Designing an antibody Fv against a molybdenum cofactor guanylyltransferase

How does a binder grip a surface made largely of loops, where glycines and exposed backbone lie among arginines, lysines, acidic groups and a few nonpolar side chains? That is the problem posed by this site on the molybdenum cofactor guanylyltransferase of Wohlfahrtiimonas. Every structure and effect on binding described here comes from computation, not experiment.

Target sequence, possibly one domain of the protein: MSRIIGLILSGGAGSRLGGVNKGLVDIAGKPLAAHVYDRLAPQVDAVYLSANHDQAAYRNICANIIEDQPEFYRDGPLAGLHSLIPYVDADDLIQVVTCDAPLLPRDLVAVQQDYLRAHQLDAVWPSDGERDHYGVLMVKGRCLPELTQLLKDQKRRIRDFLTQMNSGAVPFADPTAFINGNDSAALERIATILKDKTC

Starting antibody Fv: VH: EVQLVESGPGLVQPSQSLSITCTVSGFSDTPDNIHWVRQSPGKGLEWLGVIFSLGITKYNAAFISRLSITKDNSKSQVFFKMNSLQPNDTAVYYCDREDESTGLIEYWGQGTLVTVSA VL: DVLMTQSPLSLPVSLGDQASISCRSSQTLAHEYGHYFLEWYLQKPGQSPKLLIYKASKVYYGVPDRFSGSGSGTDFTLKISRVEAEDLGVYYCFQGVGEQATFGGGTKLEIK

The two are predicted to dock like this:
Amino acid sequence: MSRIIGLILSGGAGSRLGGVNKGLVDIAGKPLAAHVYDRLAPQVDAVYLSANHDQAAYRNICANIIEDQPEFYRDGPLAGLHSLIPYVDADDLIQVVTCDAPLLPRDLVAVQQDYLRAHQLDAVWPSDGERDHYGVLMVKGRCLPELTQLLKDQKRRIRDFLTQMNSGAVPFADPTAFINGNDSAALERIATILKDKTC
Amino acid sequence: EVQLVESGPGLVQPSQSLSITCTVSGFSDTPDNIHWVRQSPGKGLEWLGVIFSLGITKYNAAFISRLSITKDNSKSQVFFKMNSLQPNDTAVYYCDREDESTGLIEYWGQGTLVTVSA
Amino acid sequence: DVLMTQSPLSLPVSLGDQASISCRSSQTLAHEYGHYFLEWYLQKPGQSPKLLIYKASKVYYGVPDRFSGSGSGTDFTLKISRVEAEDLGVYYCFQGVGEQATFGGGTKLEIK
């Protein structure tokens, strides 16, 4: 019986000059990462959160905190995904999300799983007609061991990983579902949508 | 890939303000932090400041009194403004992209030469 | 401020030579897990700087393996095992620890 494992990527530590930890930015009464957790947790069997700093604050959101392996420390989002390898089986499905996308569809996992199975794919991500959202990746657990060599080869982009397997985009109609909180205008839009209880 | 293009005035009179626009294009998996660096004949590369993805800025202390970095995410543009230019501000000005997740400055614009007339 | 001092300022070479460039910081660049956040850039004539080495010793994607970086604490070295014509230009070390980023003064690698 395969499981579905969620992974929230908190991103890096920001700039070396001390940027903002986006996952801990409060919006509509709680951190961005908490909104993401609340959307993802009902859809999966377990949730892990990848964070290389502020782990105490993130533990208030998710009980399962993982860090980059020392060899790949701060080598980008694939290093975060690589850190999940000890916790997953080959037959598991992994739903990756970023900590700054709090409006994820409540049926995200079901839609992506159905599409992945129907098209016999190893990985899928949502496309909203405007953008591909590679950070909202569903992938088979058997594909994760390839990450070790990719990271040793200095390949850090999610698309570098996706070229290793059969992958495809899943259509989603609503681009607002995948808004990242990556500027003050986006955060304001997210706050407005979250206060509208029909979302 | 990420690309950056600086657009500036070329020639500036002493005591005037300099405005440069950095247009950022291409796809990235992670947010952008945009740095400004200049290169003058006598000083090599000199870091001027950064604007983070959420809009917070940090400036080189030597420039903080006359430097302002802002952005317009709807146009994918970052704006550099420096006041009270003098001839020793003649330099090539670059905007650079830092990957927020790794902290690496990987992509540089081609640079724009700004000459402050004597 | 973290002061970055490079030596030599000019390094004349013949093609095929080994080259070694030093960078010293006024304070430690240490980070977690024994990493040192120091980068090396090459600026060829008429071009923008390009990243060669990050975290003091990791070779950036697409950079030839004749480039290597080493060092710890405050003392760092860039080495080129066999200089080629495309390696000529100015090398800069760079740090972003603390409140401000700083570059070294540069080392010009040129044909003697």

Binder residues carry H: for the heavy chain or L: for the light, and unprefixed residues belong to the target. Numbering is sequential along each chain. Each round alters the parent sequence, the best design so far, which is replaced only when a variant improves on it.

1. Would L:p.Tyr33Lys hurt how this binder sticks to the target, given that this CDR-L1 tyrosine hydrogen-bonds to Glu67 and lies against Pro70 and Tyr73? No, it should help, and the change is carried forward. The lysine forms a salt bridge with Glu67 and still rests on Tyr73. Pairing opposite charges probably outweighs the lost contact with Pro70.

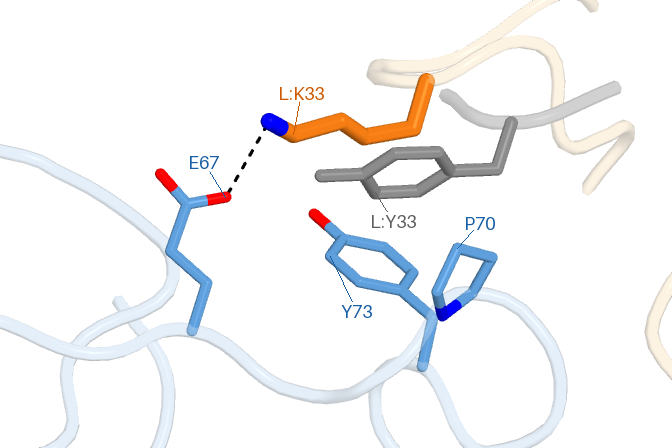
L:p.Tyr33Lys beside Glu67, Pro70 and Tyr73, with the old side chain gray, the new one orange and target residues blue. The close-ups each come from a single predicted structure, whose polar contacts are dashed; only those that persist from model to model count as bonds in the text.

2. In CDR-H2, H:Ser53 only grazes Lys22, Asn182 and Asp183. Does H:p.Ser53Tyr show enhanced affinity over the parent sequence? No, predicted affinity is diminished. The ring packs against Lys22 and Asn182, but H:Glu100 loses its salt bridge with Lys22 and H:Leu54 no longer touches that lysine. The added bulk seems to displace more useful contacts.

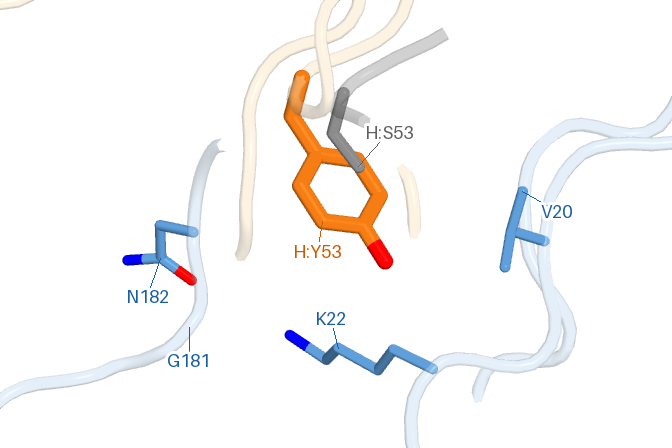
H:p.Ser53Tyr with Val20, Lys22, Gly181 and Asn182.

3. H:Phe52 in CDR-H2 covers Ser15, Leu17 and Gly19, while L:His35 in CDR-L1 leans on Tyr73. Would H:p.Phe52Glu/L:p.His35Tyr hurt the binder's grip? No, predicted binding holds steady, so the parent sequence stays. The glutamate hydrogen-bonds to the side chain and backbone of Ser15, and the tyrosine keeps the Tyr73 contact. New polar bonds may offset the lost packing on Leu17.

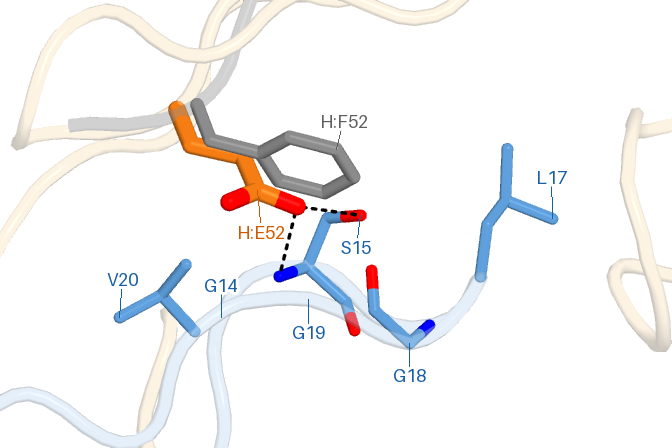
H:p.Phe52Glu with Gly14, Ser15, Leu17 and Gly19.

4. L:Gly96 in CDR-L3 makes only faint contact with Arg16 and Leu17. Would L:p.Gly96Ala hurt how the binder sticks? No, the prediction shows no real effect, and the change is set aside. The new methyl group fits against both residues, but apparently buries too little surface to matter alone.

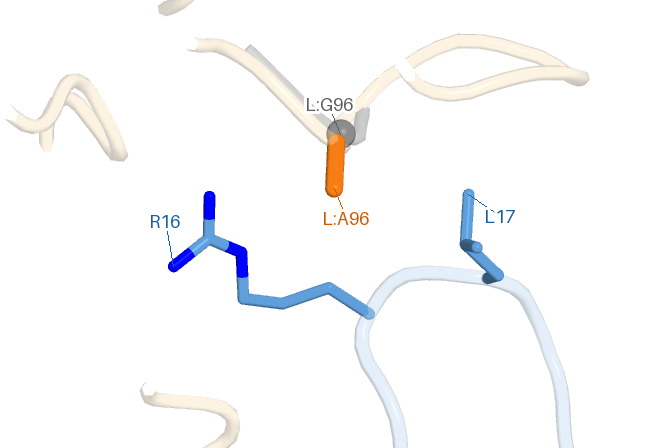
L:p.Gly96Ala with Arg16 and Leu17.

5. Does H:p.Ser53Arg, replacing the serine at the edge of Lys22, Asn182 and Asp183, enhance affinity? No, predicted affinity is greatly diminished. The arginine hydrogen-bonds to Asn182 but brings its positive charge close to Lys22, and H:Asp29 lets go of Ile158. Both large residues tried here fare poorly, which suggests crowding, with repulsion likely adding to the cost for arginine.

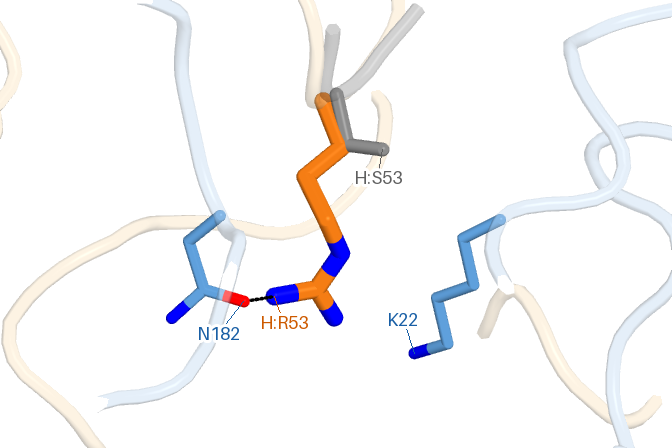
H:p.Ser53Arg with Lys22 and Asn182.

6. H:Leu54 in CDR-H2 nestles among Val20, Lys22, Asn182 and Asp183, and L:Glu32 in CDR-L1 hydrogen-bonds to His53. Would H:p.Leu54Phe/L:p.Glu32Tyr hurt the grip? Yes, it is predicted to weaken binding. The phenylalanine reaches Val25 and Leu187 but leaves Asp183. The tyrosine takes up Glu67 and Tyr73, while L:Lys33 loses both. Competition for Glu67 is a plausible cause, though neither change is tested alone.

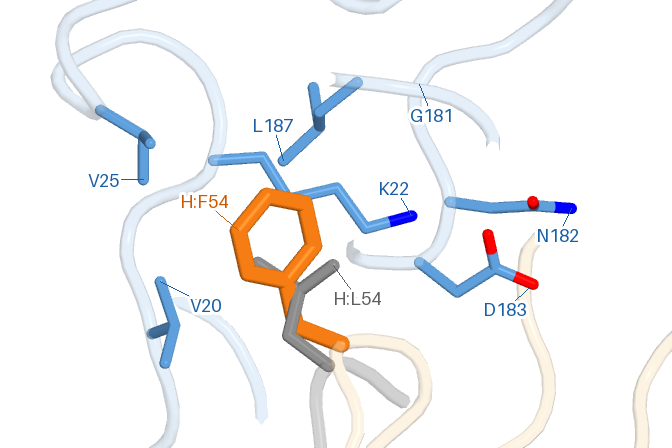
H:p.Leu54Phe with Val20, Lys22, Val25, Asn182, Asp183 and Leu187.

7. L:His35 touches Tyr73, and L:Tyr61 in CDR-L2 lies along Gln154 and Lys155. Would L:p.His35Trp/L:p.Tyr61Ser hurt how the binder sticks? Yes, it is predicted to hurt. The tryptophan packs on Pro70 and Tyr73 and bonds to the Pro70 backbone, whereas the serine offers only a backbone hydrogen bond to Gln154. L:Phe37 also comes away from Arg16. Either the missing ring or the bulkier one could be responsible.

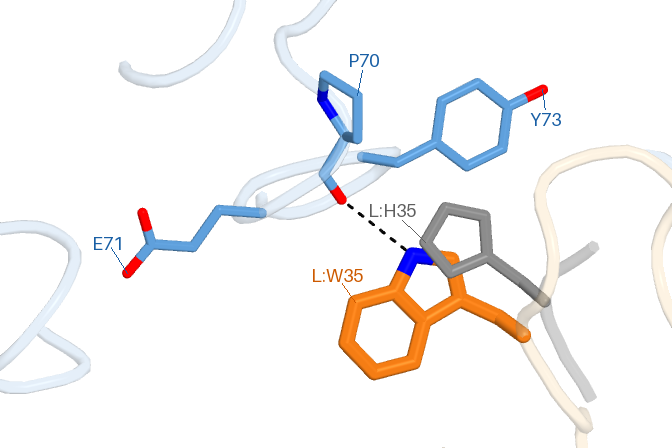
L:p.His35Trp with Pro70, Glu71 and Tyr73.

8. L:Tyr60 in CDR-L2 just brushes Arg156, as L:Gly96 does Arg16 and Leu17. Does L:p.Tyr60Lys/L:p.Gly96Ala enhance affinity over the parent sequence? Yes, predicted affinity is enhanced, and both changes are carried forward. The alanine packs as in round 4, and the lysine scarcely reaches Gln154. Nearby, L:Val59 and L:Tyr61 gain backbone hydrogen bonds to Gln154 and L:Tyr54 bonds to Arg156, although salt bridges to Arg156 and Asp75 are lost. Since the alanine alone is neutral, the lysine or the combination probably helps, perhaps by letting CDR-L2 settle differently.

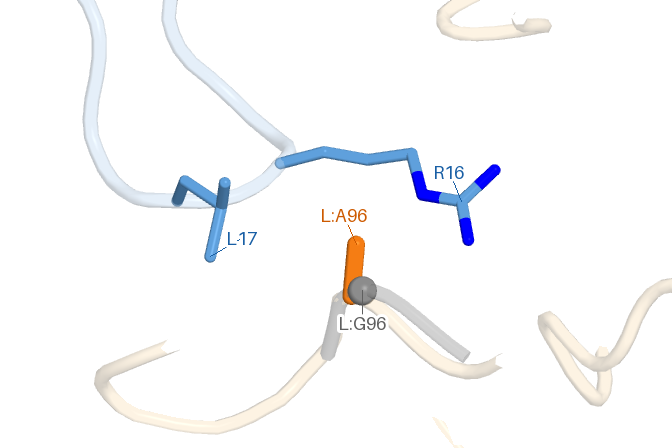
L:p.Gly96Ala with Arg16 and Leu17.

9. L:Lys60 sits at the fringe of Gln154, while L:Tyr61 holds that glutamine through packing and a backbone hydrogen bond. Would L:p.Lys60Ile/L:p.Tyr61Gly hurt the grip? Yes, binding is expected to weaken. The isoleucine only skims Arg156, the glycine all but leaves Gln154, and L:Tyr54 loses both target residues. Together the changes seem to loosen this edge of the interface.

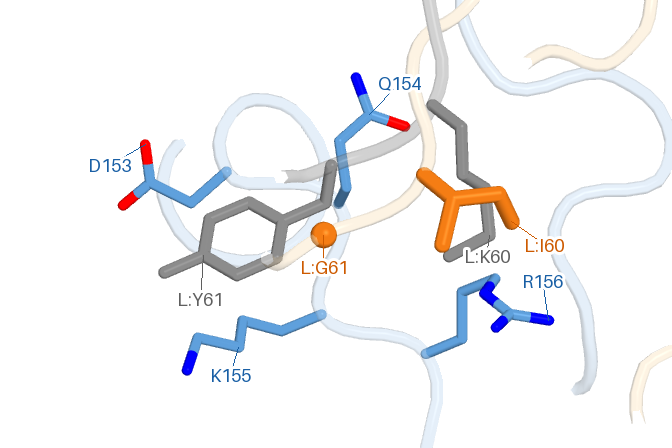
L:p.Lys60Ile/L:p.Tyr61Gly with Asp153, Gln154, Lys155 and Arg156.

10. In CDR-L2, L:Val59 and L:Tyr61 both bond to Gln154 through their backbones, and the tyrosine also packs there. Would L:p.Val59Thr/L:p.Tyr61Pro hurt how the binder sticks? Yes, the prediction is weaker binding. The threonine keeps its bond, while the proline keeps only the packing. Proline has no backbone NH to donate and restricts loop shape, either of which may contribute.

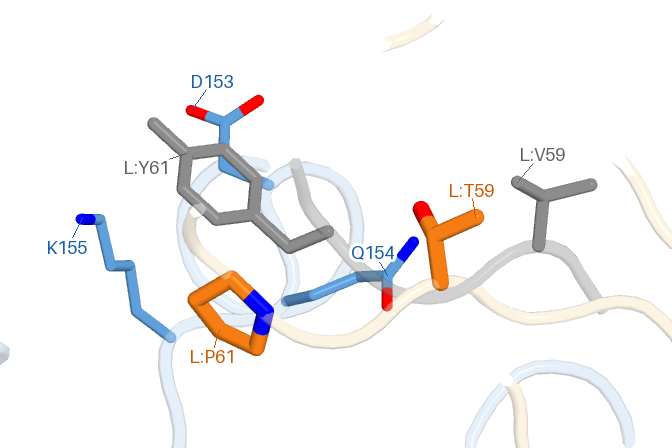
L:p.Val59Thr/L:p.Tyr61Pro with Asp153, Gln154 and Lys155.

11. H:Phe27 in CDR-H1 rests on Tyr134, and the framework residue L:Tyr54 packs on Gln154 and hydrogen-bonds to Arg156. Does H:p.Phe27Ser/L:p.Tyr54Thr enhance affinity? No, computed affinity is diminished. The serine finds a hydrogen bond to Arg159, but the threonine makes no lasting contact. Removing both rings probably sacrifices more packing than small polar groups can repay.

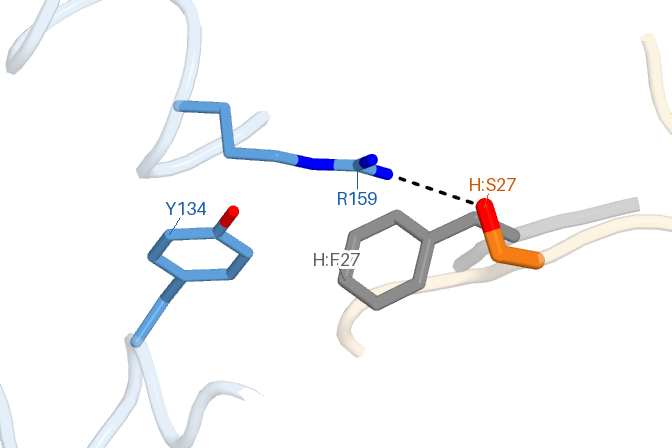
H:p.Phe27Ser with Tyr134 and Arg159.

12. H:Leu54 lies against Lys22, Asn182 and Asp183, while L:Tyr54 engages Gln154 and Arg156. Would H:p.Leu54Ile/L:p.Tyr54Arg hurt the grip? Yes, modelled binding weakens. The isoleucine touches Val20 and Lys22 but gives up Asn182 and Asp183. The arginine pairs with Asp75, yet also approaches the like charge of Arg156. Altered shape, repulsion or both could explain the loss.

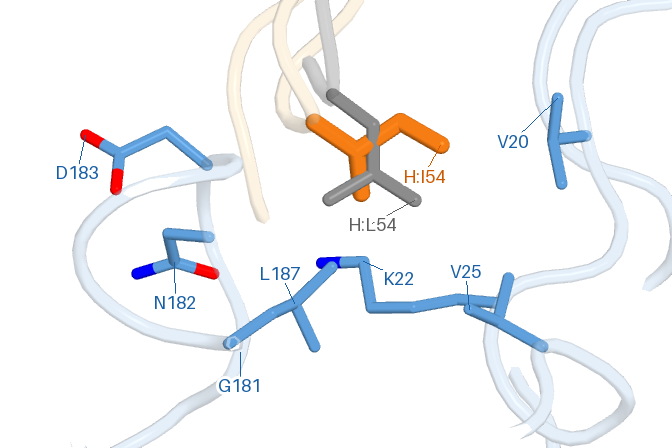
H:p.Leu54Ile with Val20, Lys22, Asn182 and Asp183.

13. L:Phe37 in CDR-L1 spans Arg16 and Tyr73, and L:Lys60 hardly touches Gln154. Would L:p.Phe37Leu/L:p.Lys60Tyr hurt how the binder sticks? Yes, it is expected to hurt. The leucine packs on Arg16 and adds a backbone hydrogen bond to it, but misses Tyr73. The restored tyrosine grazes Arg156, while L:Tyr54 loses its packing and L:Tyr61 its bond at Gln154. This fits an indirect role for L:Lys60, though the smaller leucine may share the blame.

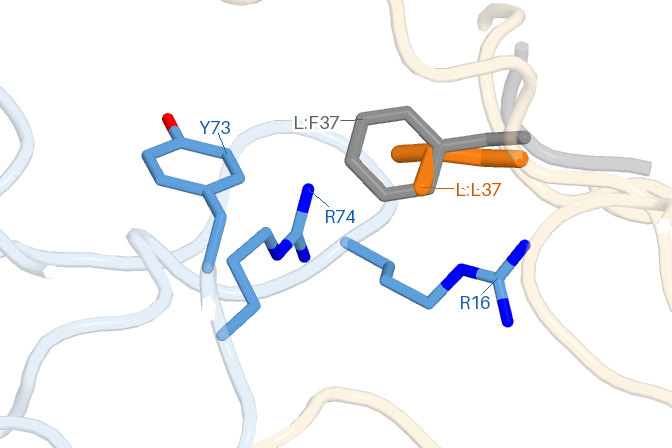
L:p.Phe37Leu with Arg16, Tyr73 and Arg74.

14. H:Lys58 in CDR-H2 packs on Leu17 and bonds to its backbone, while H:Ser101 in CDR-H3 lightly touches Arg74, Gly76 and Pro77. Does H:p.Lys58Asn/H:p.Ser101Leu enhance affinity? No, predicted affinity falls. The asparagine keeps the bond without the packing, and the leucine reaches Pro77, Arg156 and Arg157. With contacts mostly gained, the interface offers no clear explanation.

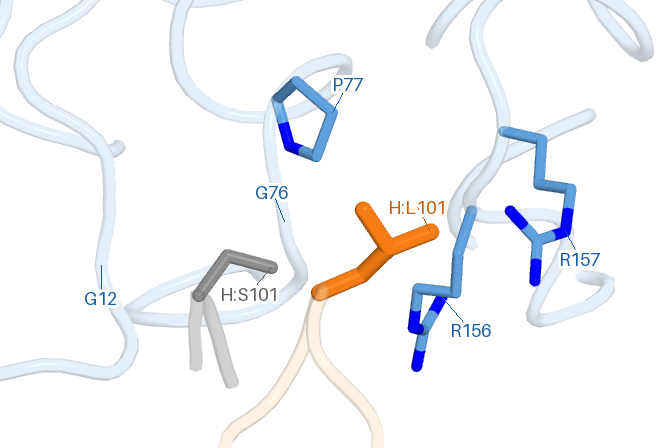
H:p.Ser101Leu with Gly76, Pro77, Arg156 and Arg157.

15. H:Ser101 borders Arg74, Gly76 and Pro77, and L:Tyr61 holds Gln154 by ring and backbone. Would H:p.Ser101Gly/L:p.Tyr61Phe hurt the grip? No, binding should hold steady, and the parent sequence stands. The glycine stays at the margin, and the phenylalanine reproduces the tyrosine's contacts. Set beside the serine, glycine and proline variants, this suggests that the ring at L:61 matters more than its hydroxyl, although each came with another change.

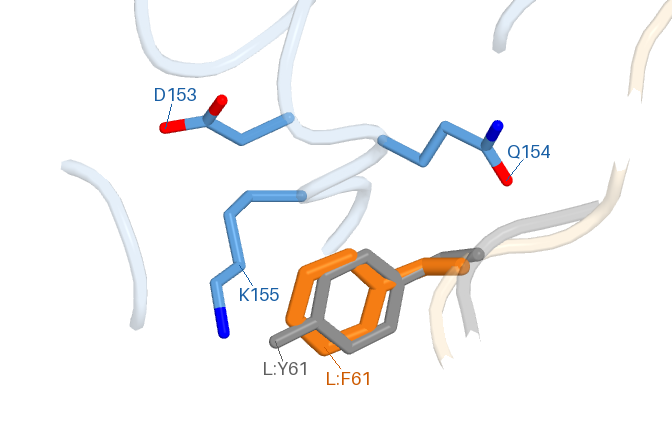
L:p.Tyr61Phe with Asp153, Gln154 and Lys155.

16. L:His31 in CDR-L1 just reaches Ser15, and L:Val97 in CDR-L3 has no stable target contact. Would L:p.His31Pro/L:p.Val97Thr hurt how the binder sticks? No, it should help, and both changes are kept. The proline stands clear of the target and the threonine only brushes Arg16. However, L:Phe37 gains a backbone hydrogen bond to Arg16 and packing on Arg74, while L:Glu32 leaves His53. The benefit may come through loop shape, and neither change can be credited alone.

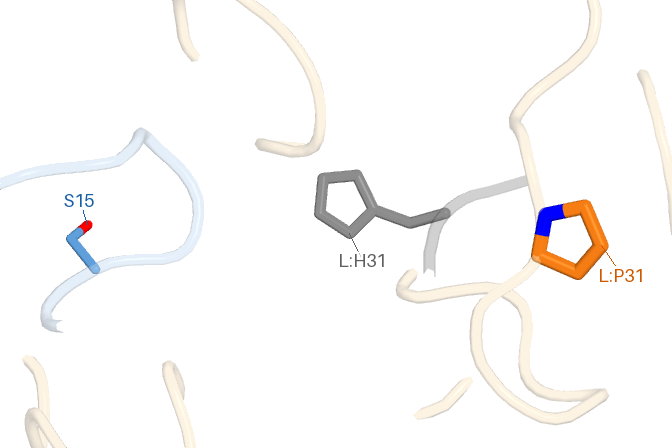
L:p.His31Pro with Ser15.

The best design overall is that of round 16, carrying L:p.His31Pro/L:p.Tyr33Lys/L:p.Tyr60Lys/L:p.Gly96Ala/L:p.Val97Thr with the heavy chain unchanged. It is predicted to bind far better than the start, and its interface is modelled with confidence.

Final sequence: VH: EVQLVESGPGLVQPSQSLSITCTVSGFSDTPDNIHWVRQSPGKGLEWLGVIFSLGITKYNAAFISRLSITKDNSKSQVFFKMNSLQPNDTAVYYCDREDESTGLIEYWGQGTLVTVSA VL: DVLMTQSPLSLPVSLGDQASISCRSSQTLAPEKGHYFLEWYLQKPGQSPKLLIYKASKVKYGVPDRFSGSGSGTDFTLKISRVEAEDLGVYYCFQATGEQATFGGGTKLEIK

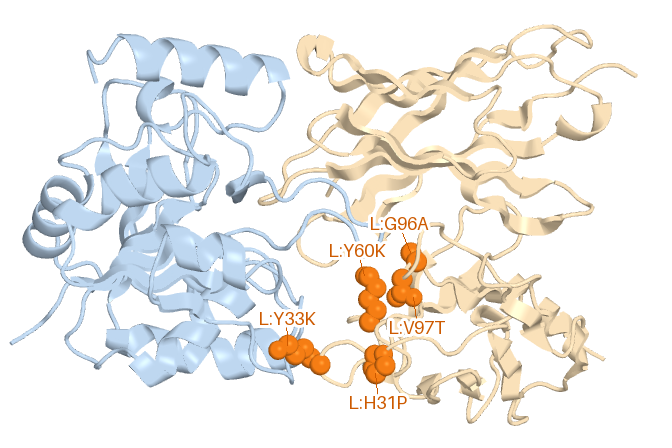
The whole final complex, with the target pale blue, the binder pale orange and side chains that differ from the start as orange spheres.

What, then, does this target want from a binder? The predictions favor opposite charges placed against its charged residues. The clearest case is L:Lys33 at Glu67, and the final model also pairs L:Glu39 with Arg16, L:Lys55 with Asp75 and H:Glu100 with Lys22.

They also favor keeping aromatic rings at H:27 against Tyr134, at L:37 against Arg16, Tyr73 and Arg74, and at L:54 and L:61 against Gln154, along with leucine at H:54 near Val20, Asn182 and Asp183. These preferences are less certain because they rest on paired changes. Backbone hydrogen bonds to Gln154 and Arg16 accompany predicted gains, so residues with little direct contact, such as L:Lys60, L:Pro31 and L:Thr97, may matter by positioning their neighbors.

Finally, the predictions favor a small residue at H:53, and probably at H:101. They argue against bulk or positive charge crowding Lys22, an arginine beside Arg156, and any new contact that displaces the salt bridge to Glu67.